# Designing an antibody Fv against the regulator TrmB

The target is the sugar-specific transcriptional regulator TrmB from Halobacteria.

Target sequence: MSLSTTQPTATATDAARDVPATLQSPRTKLVYLYLAQGEASVDALQADLDISKITLYPILQTLAGHGLVERADGETFRCC

Starting Fv, numbered sequentially along each chain: VH: EVQLVESGGGLVKPGGSLKLSCTASGFTFSKSDMSWVRQTPEKRLEWVAFIAGKENPTYYPDTVKGRFTISRDNAENTLYLQMSSLKSEDTAIYYCARFDKKPFEYWGLGTTLTVSS VL: DIQMTQSPSSLSASLGGRVTITCKASQDISRDVAWYQHKPGKGPRLLIHYASKLLPGIPSRFSGSGSGRDYSFSISNLEPEDVATYYCLQYDFGASFGAGTKLELK

All structures and binding outcomes here are computed predictions, and none comes from an experiment.

## Design 1

What do heavy N56T and heavy F104V do to the starting antibody?

They are predicted to weaken binding. Heavy Asn56 only grazes target Ser25, whereas heavy Phe104 in CDR-H3 packs against target Ile54. Valine may be too short to replace that ring, but the variant has no reliable modelled pose, and neither edit is tested alone.

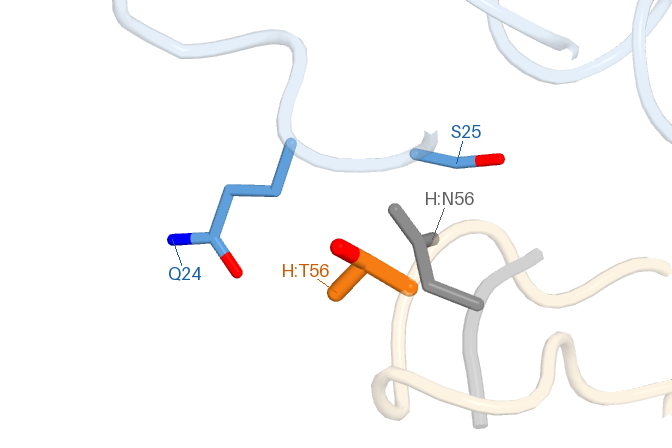
Heavy N56T near target Gln24 and Ser25, with the old side chain gray, the new one orange and target residues blue. The close-ups each come from a single predicted structure, whose polar contacts are dashed; the text follows the consensus of the predictions, so the two can differ.

## Design 2

How does the antibody fare with light S30G and light D32S in CDR-L1?

It is less likely to bind, by the model. Light Ser30 hydrogen-bonds to target Asp43, and light Asp32, although close to that same acid, forms a salt bridge with target Lys53. The new contacts are uncertain, but losing the hydrogen bond and bridge may outweigh any relief from repulsion.

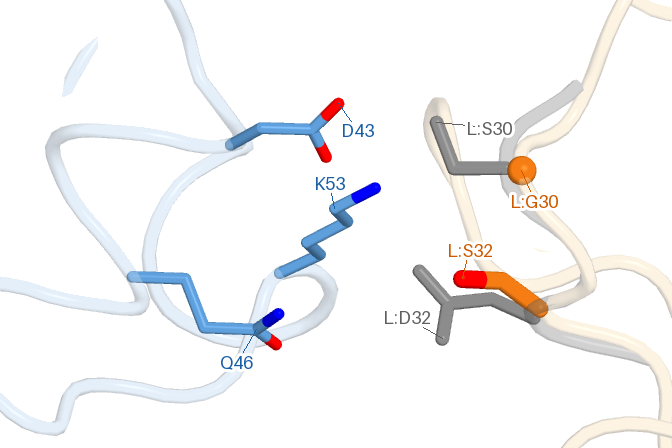
Light S30G and D32S, laid onto the earlier pose, with target Asp43, Gln46 and Lys53.

## Design 3

What follows from introducing two leucines, heavy D33L and heavy F99L?

The result is a poorer predicted binder. Heavy Asp33 in CDR-H1 makes a salt bridge with target Arg27 and a hydrogen bond to target Thr55, while heavy Phe99 in CDR-H3 rests on target Ser52 and Ile54. Leucine cannot supply the aspartate's polar bonds, a plausible cost, though the model cannot place this variant with confidence.

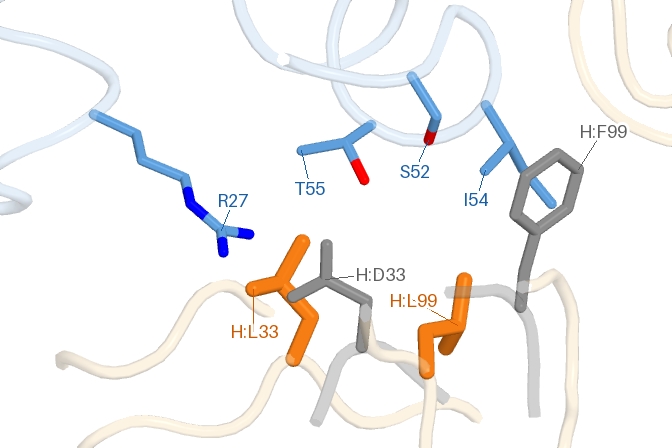
Heavy D33L and F99L with target Arg27, Ser52, Ile54 and Thr55.

## Design 4

In CDR-H2, what is the effect of heavy N56T with heavy Y59R?

Binding is predicted to weaken. Heavy Asn56 hardly reaches the target, but heavy Tyr59 lies against target Tyr57 and Pro58. A flexible, charged arginine may suit those rings less well than tyrosine does. No dependable pose supports this reading, and the threonine could also contribute.

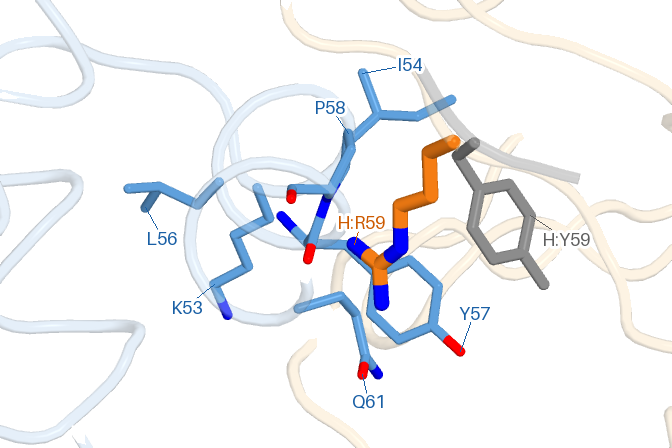
Heavy Y59R, superimposed on the earlier pose, with target Lys53, Ile54, Leu56, Tyr57, Pro58 and Gln61.

## Design 5

How does heavy F104I plus light A95T compare with the current lead?

By the model, this pair is less likely to bind. Heavy Phe104 packs against target Ile54, which light Ala95 in CDR-L3 just brushes. The variant's placement is unresolved. Isoleucine, like valine earlier, is hydrophobic but branched, so a flat ring may matter at heavy 104, although both replacements come with a second edit.

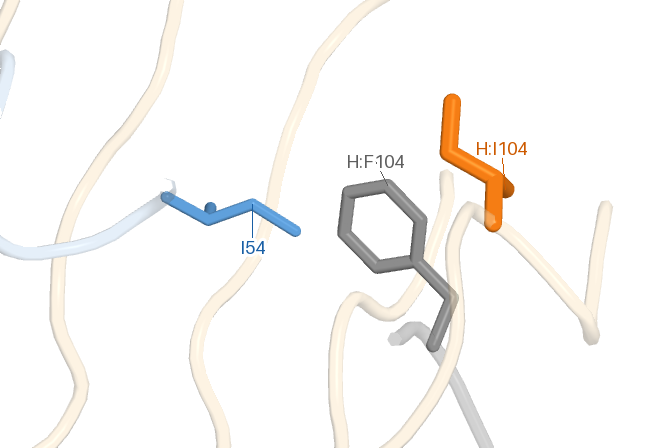
Heavy F104I beside target Ile54.

## Design 6

What happens with heavy D33Y and heavy F99I?

These edits make a poorer predicted binder, with no trustworthy pose. Isoleucine removes the ring resting on target Ser52 and Ile54. Tyrosine can hydrogen-bond, but lacks the charge with which heavy Asp33 meets target Arg27. Together with design 3, this suggests that the acid matters, without separating it from the change at heavy 99.

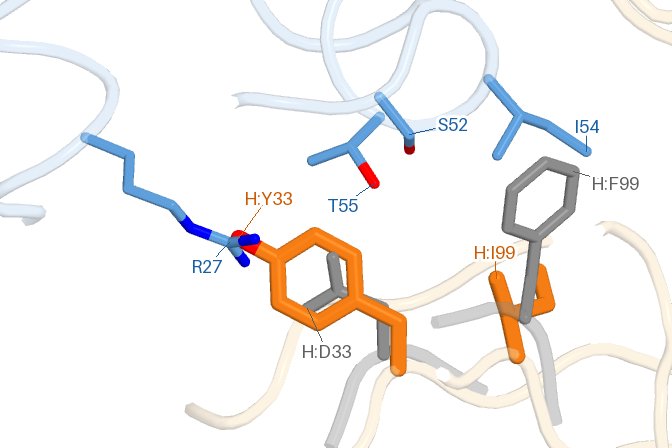
Heavy D33Y and F99I, laid onto the earlier pose, with target Arg27, Ser52, Ile54 and Thr55.

## Design 7

Light S30Y adds a ring and light F93L removes one, so what is the net effect?

The combination is predicted to weaken binding. Light Phe93 in CDR-L3 sits among target Val42, Tyr57 and Phe77, a hydrophobic patch that leucine may fill less well. Tyrosine may also be too long to reproduce the hydrogen bond from light Ser30 to target Asp43. With the new pose in doubt, both remain inferences.

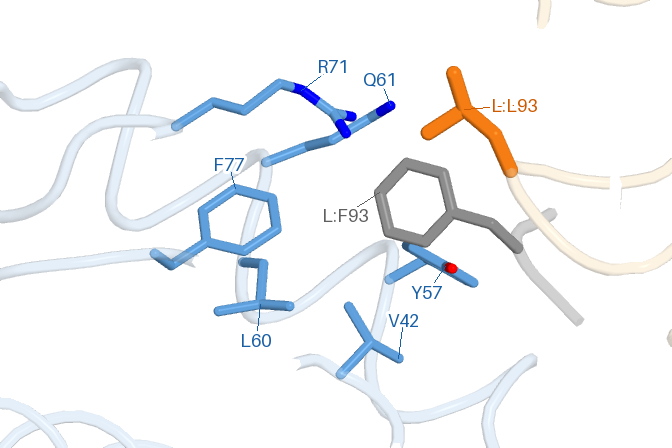
Light F93L with target Val42, Tyr57, Leu60, Gln61, Arg71 and Phe77.

## Design 8

Where do heavy A52Q and light D92N leave the antibody?

They leave it a poorer predicted binder, so the starting design remains the current lead. Light Asp92 bridges to target Lys53 while lying near the acidic target Asp43 and Glu75, and asparagine removes attraction and repulsion alike. Heavy Ala52 scarcely touches target Arg27, where a larger glutamine might cause crowding. Without a reliable pose, the cause stays open.

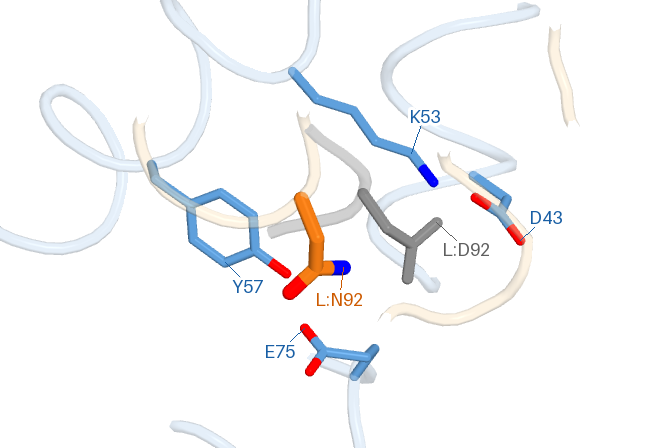
Light D92N with target Asp43, Lys53, Tyr57 and Glu75.

## Design 9

What does the model make of heavy F99N with light G94M?

It finds this design more likely to bind, and both edits enter the current lead. Heavy Asn99 keeps the phenylalanine's packing on target Ile54 but not on Ser52. Light Met94 lies against target Tyr57, which glycine hardly reached.

Elsewhere, heavy Lys54 now meets target Pro26 and light Tyr91 meets target Ile54. Heavy Trp47 and Tyr59 lose target Tyr57, and light Phe93 loses target Val42. The gain may reflect this wider resettling and cannot be assigned to either edit.

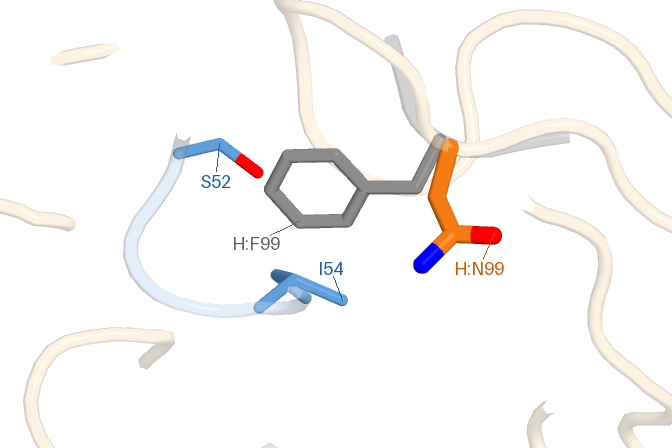
Heavy F99N with target Ser52 and Ile54.

## Design 10

What does reversing a charge in CDR-H2 with heavy K54E do?

It is predicted to strengthen binding greatly, and joins the current lead. Heavy Lys54 only packed against target Pro26. Glutamate keeps that contact, packs against and hydrogen-bonds to target Ser25, and forms a salt bridge with target Arg27. This lone edit earns the credit, probably because it replaces a positive charge near the arginine with a complementary one.

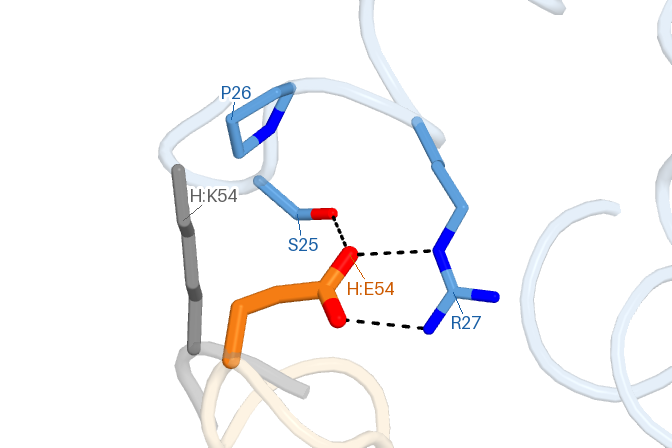
Heavy K54E with target Ser25, Pro26 and Arg27.

## Design 11

How does replacing two tyrosines, through heavy Y59A and light Y91P, turn out?

The design is a far poorer predicted binder and is dropped. In the current lead, heavy Tyr59 covers target Pro58 and Gln61, but alanine keeps only Pro58. Light Tyr91 packs against target Ile54, whereas proline merely skims target Lys53, Ile54 and Tyr57.

Heavy Trp47 and Phe50 also lose target Ile54. Uncovering that hydrophobic side chain probably outweighs a new contact between heavy Pro57 and target Thr62, and the eased repulsion between light Asp92 and target Asp43.

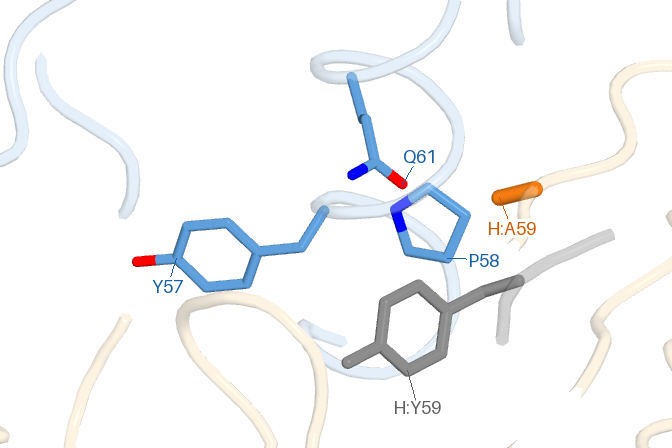
Heavy Y59A with target Tyr57, Pro58 and Gln61.

## Design 12

What comes of heavy N56S together with light M94G, which restores the original glycine?

Binding is predicted to strengthen, making this the current lead. Heavy Ser56 keeps the backbone hydrogen bond that asparagine made with target Ser25. Light Gly94 gives up methionine's packing on target Tyr57, but heavy Trp47 and Tyr59 regain that ring, and the tryptophan also reaches target Pro58. Glycine may leave room for these aromatics, though the serine's share is unknown.

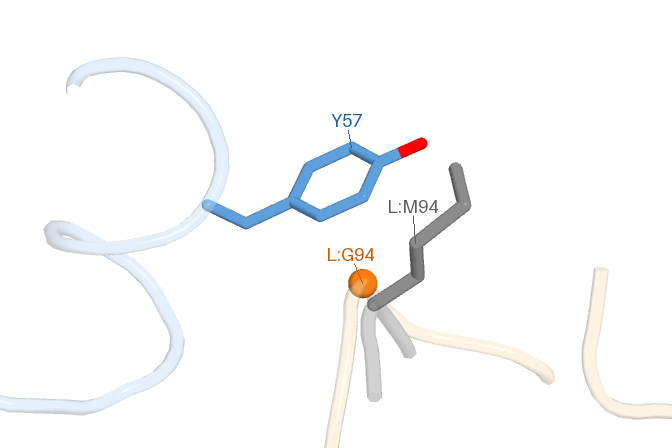
Light M94G beside target Tyr57.

## Design 13

What is the effect of lengthening two acids, with heavy D100E and light D32E?

Predicted binding is about the same, and the current lead stays. Either acid at heavy 100 only brushes target Ser52. Light Glu32 adds a hydrogen bond to target Gln46 while retaining the salt bridge to target Lys53 and the unfavorable closeness to target Asp43. Charge seems to count for more than length here.

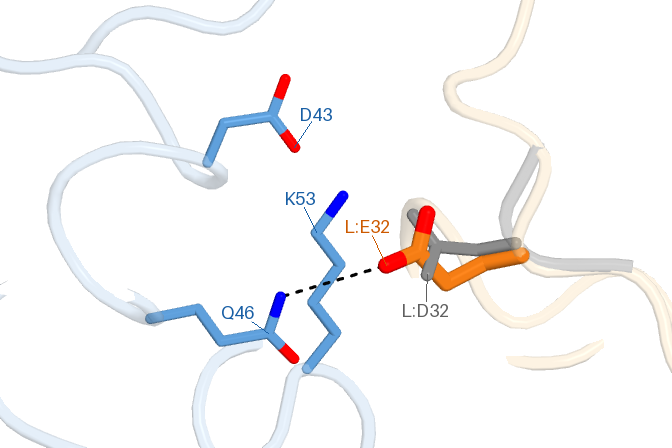
Light D32E with target Asp43, Gln46 and Lys53.

## Design 14

How does the current lead respond to heavy F50V and light G94V?

It becomes far less likely to bind, by the model, so neither edit is kept. Heavy Phe50 in CDR-H2 spans target Ile54, Thr55 and Pro58, more surface than valine is likely to cover. Light Gly94 lies at the edge of target Ile54 and Tyr57, where a branched side chain might crowd its neighbors. No reliable pose emerges to distinguish these explanations.

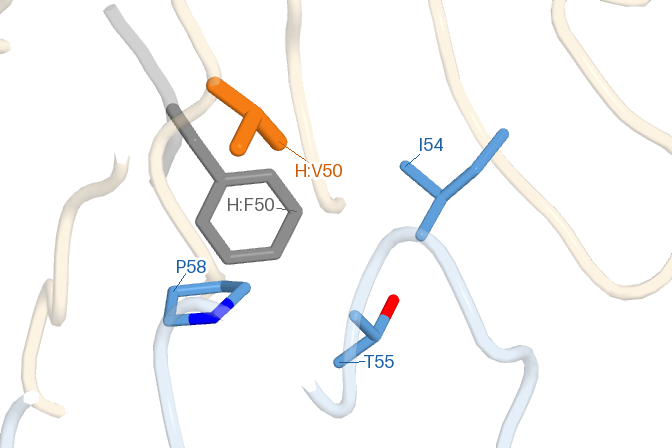
Heavy F50V with target Ile54, Thr55 and Pro58.

## Design 15

What does heavy P57A do on its own?

It is predicted to weaken binding and is not carried forward. Heavy Pro57 in CDR-H2 nestles against Pro58, Ile59 and Thr62 on a target helix, whereas alanine holds only Ile59. A new contact between heavy Pro103 and target Ile54 does not make up the difference. The ring at heavy 57 probably provides packing surface and may also steady the loop.

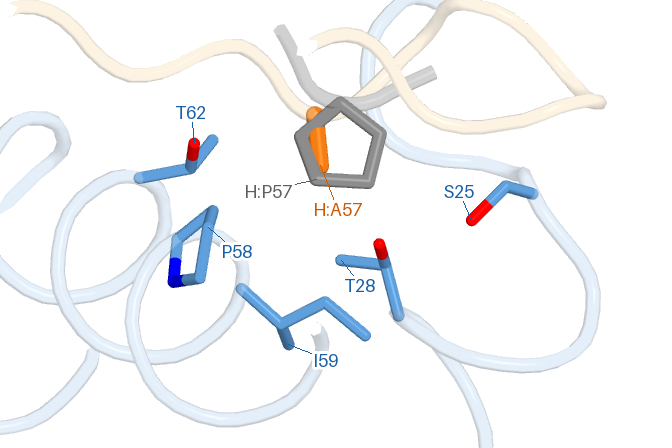
Heavy P57A with target Ser25, Thr28, Pro58, Ile59 and Thr62.

## Design 16

How do light S30N and light D92W fare together?

They give a roughly equal predicted binder, leaving the current lead in place. Light Asn30 preserves serine's hydrogen bond to target Asp43. Light Trp92 gives up aspartate's salt bridge and its repulsions, and instead lies across target Val42, Asp43, Lys53 and Glu75. Broader packing and less repulsion may offset the lost bridge.

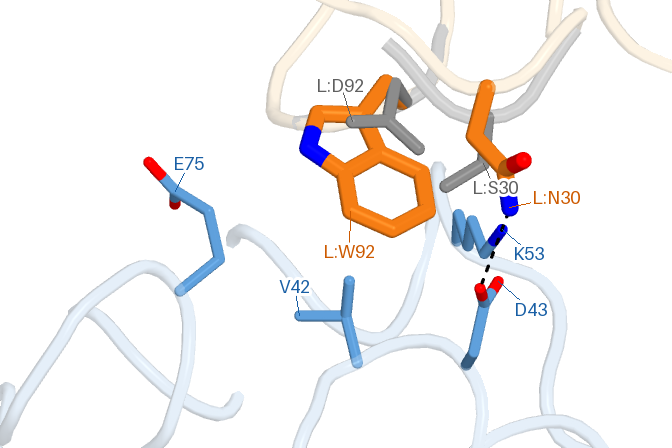
Light D92W and S30N with target Val42, Asp43, Lys53 and Glu75.

## Design 17

What results from adding a positive charge with light S30K?

The model rates it about as likely to bind, and the edit is not adopted. Serine's hydrogen bond to target Asp43 gives way to a salt bridge with target Glu75, while light Phe93 loses its packing on that glutamate. The exchanges appear to cancel.

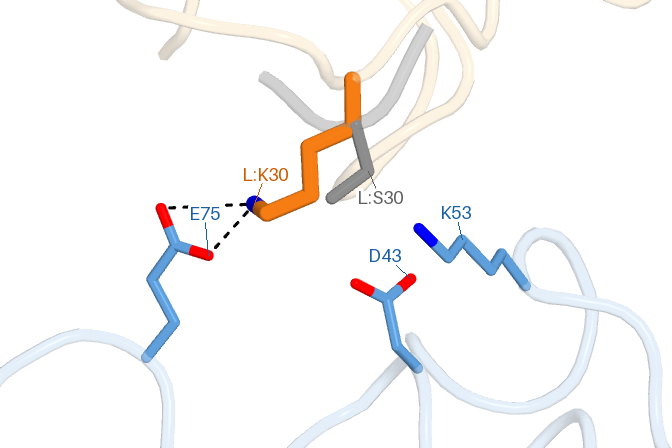
Light S30K with target Asp43, Lys53 and Glu75.

## The best design and what the target wants

Design 12 is the best overall, a far better predicted binder than the start, with a confidently modelled interface. It carries heavy K54E, N56S and F99N, and its light chain is back to the original.

Final sequence: VH: EVQLVESGGGLVKPGGSLKLSCTASGFTFSKSDMSWVRQTPEKRLEWVAFIAGEESPTYYPDTVKGRFTISRDNAENTLYLQMSSLKSEDTAIYYCARNDKKPFEYWGLGTTLTVSS VL: DIQMTQSPSSLSASLGGRVTITCKASQDISRDVAWYQHKPGKGPRLLIHYASKLLPGIPSRFSGSGSGRDYSFSISNLEPEDVATYYCLQYDFGASFGAGTKLELK

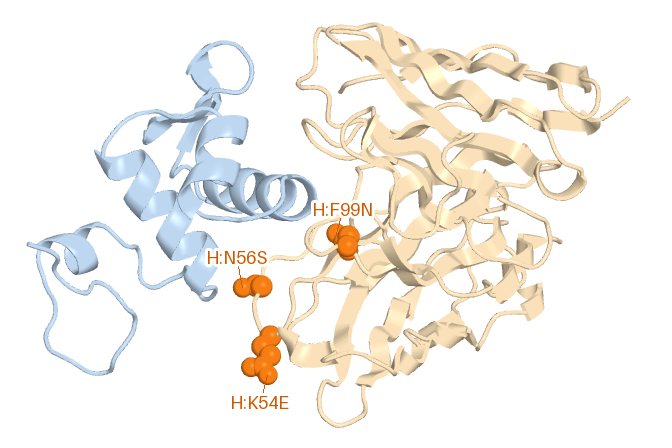
The whole final complex, with the target pale blue, the binder pale orange and side chains that differ from the start as orange spheres.

The predictions favor rings around the helical target residues Ile54, Tyr57 and Pro58. Heavy Trp47 in the framework, heavy Phe50, Pro57, Tyr59 and Phe104, and light Tyr91 and Phe93 supply them. Every design that replaces one of these is a poorer predicted binder, though only heavy Pro57 is tested alone. Beside them, the best design has compact residues: heavy Ser56, heavy Asn99 and light Gly94.

Around this core, the predictions favor acids facing the target's positive charges: heavy 33 and 54 toward target Arg27, and light 32 toward target Lys53. Heavy K54E is the clearest single gain, although the contacts it makes in design 10 are not among the main ones in the final model. There is more freedom at light 30, which accepts serine, asparagine or lysine, and at light 92, which accepts aspartate or tryptophan.

The predictions argue against shrinking the core rings, placing a positive charge at heavy 54, and, more tentatively, removing a salt bridge with nothing to take its place.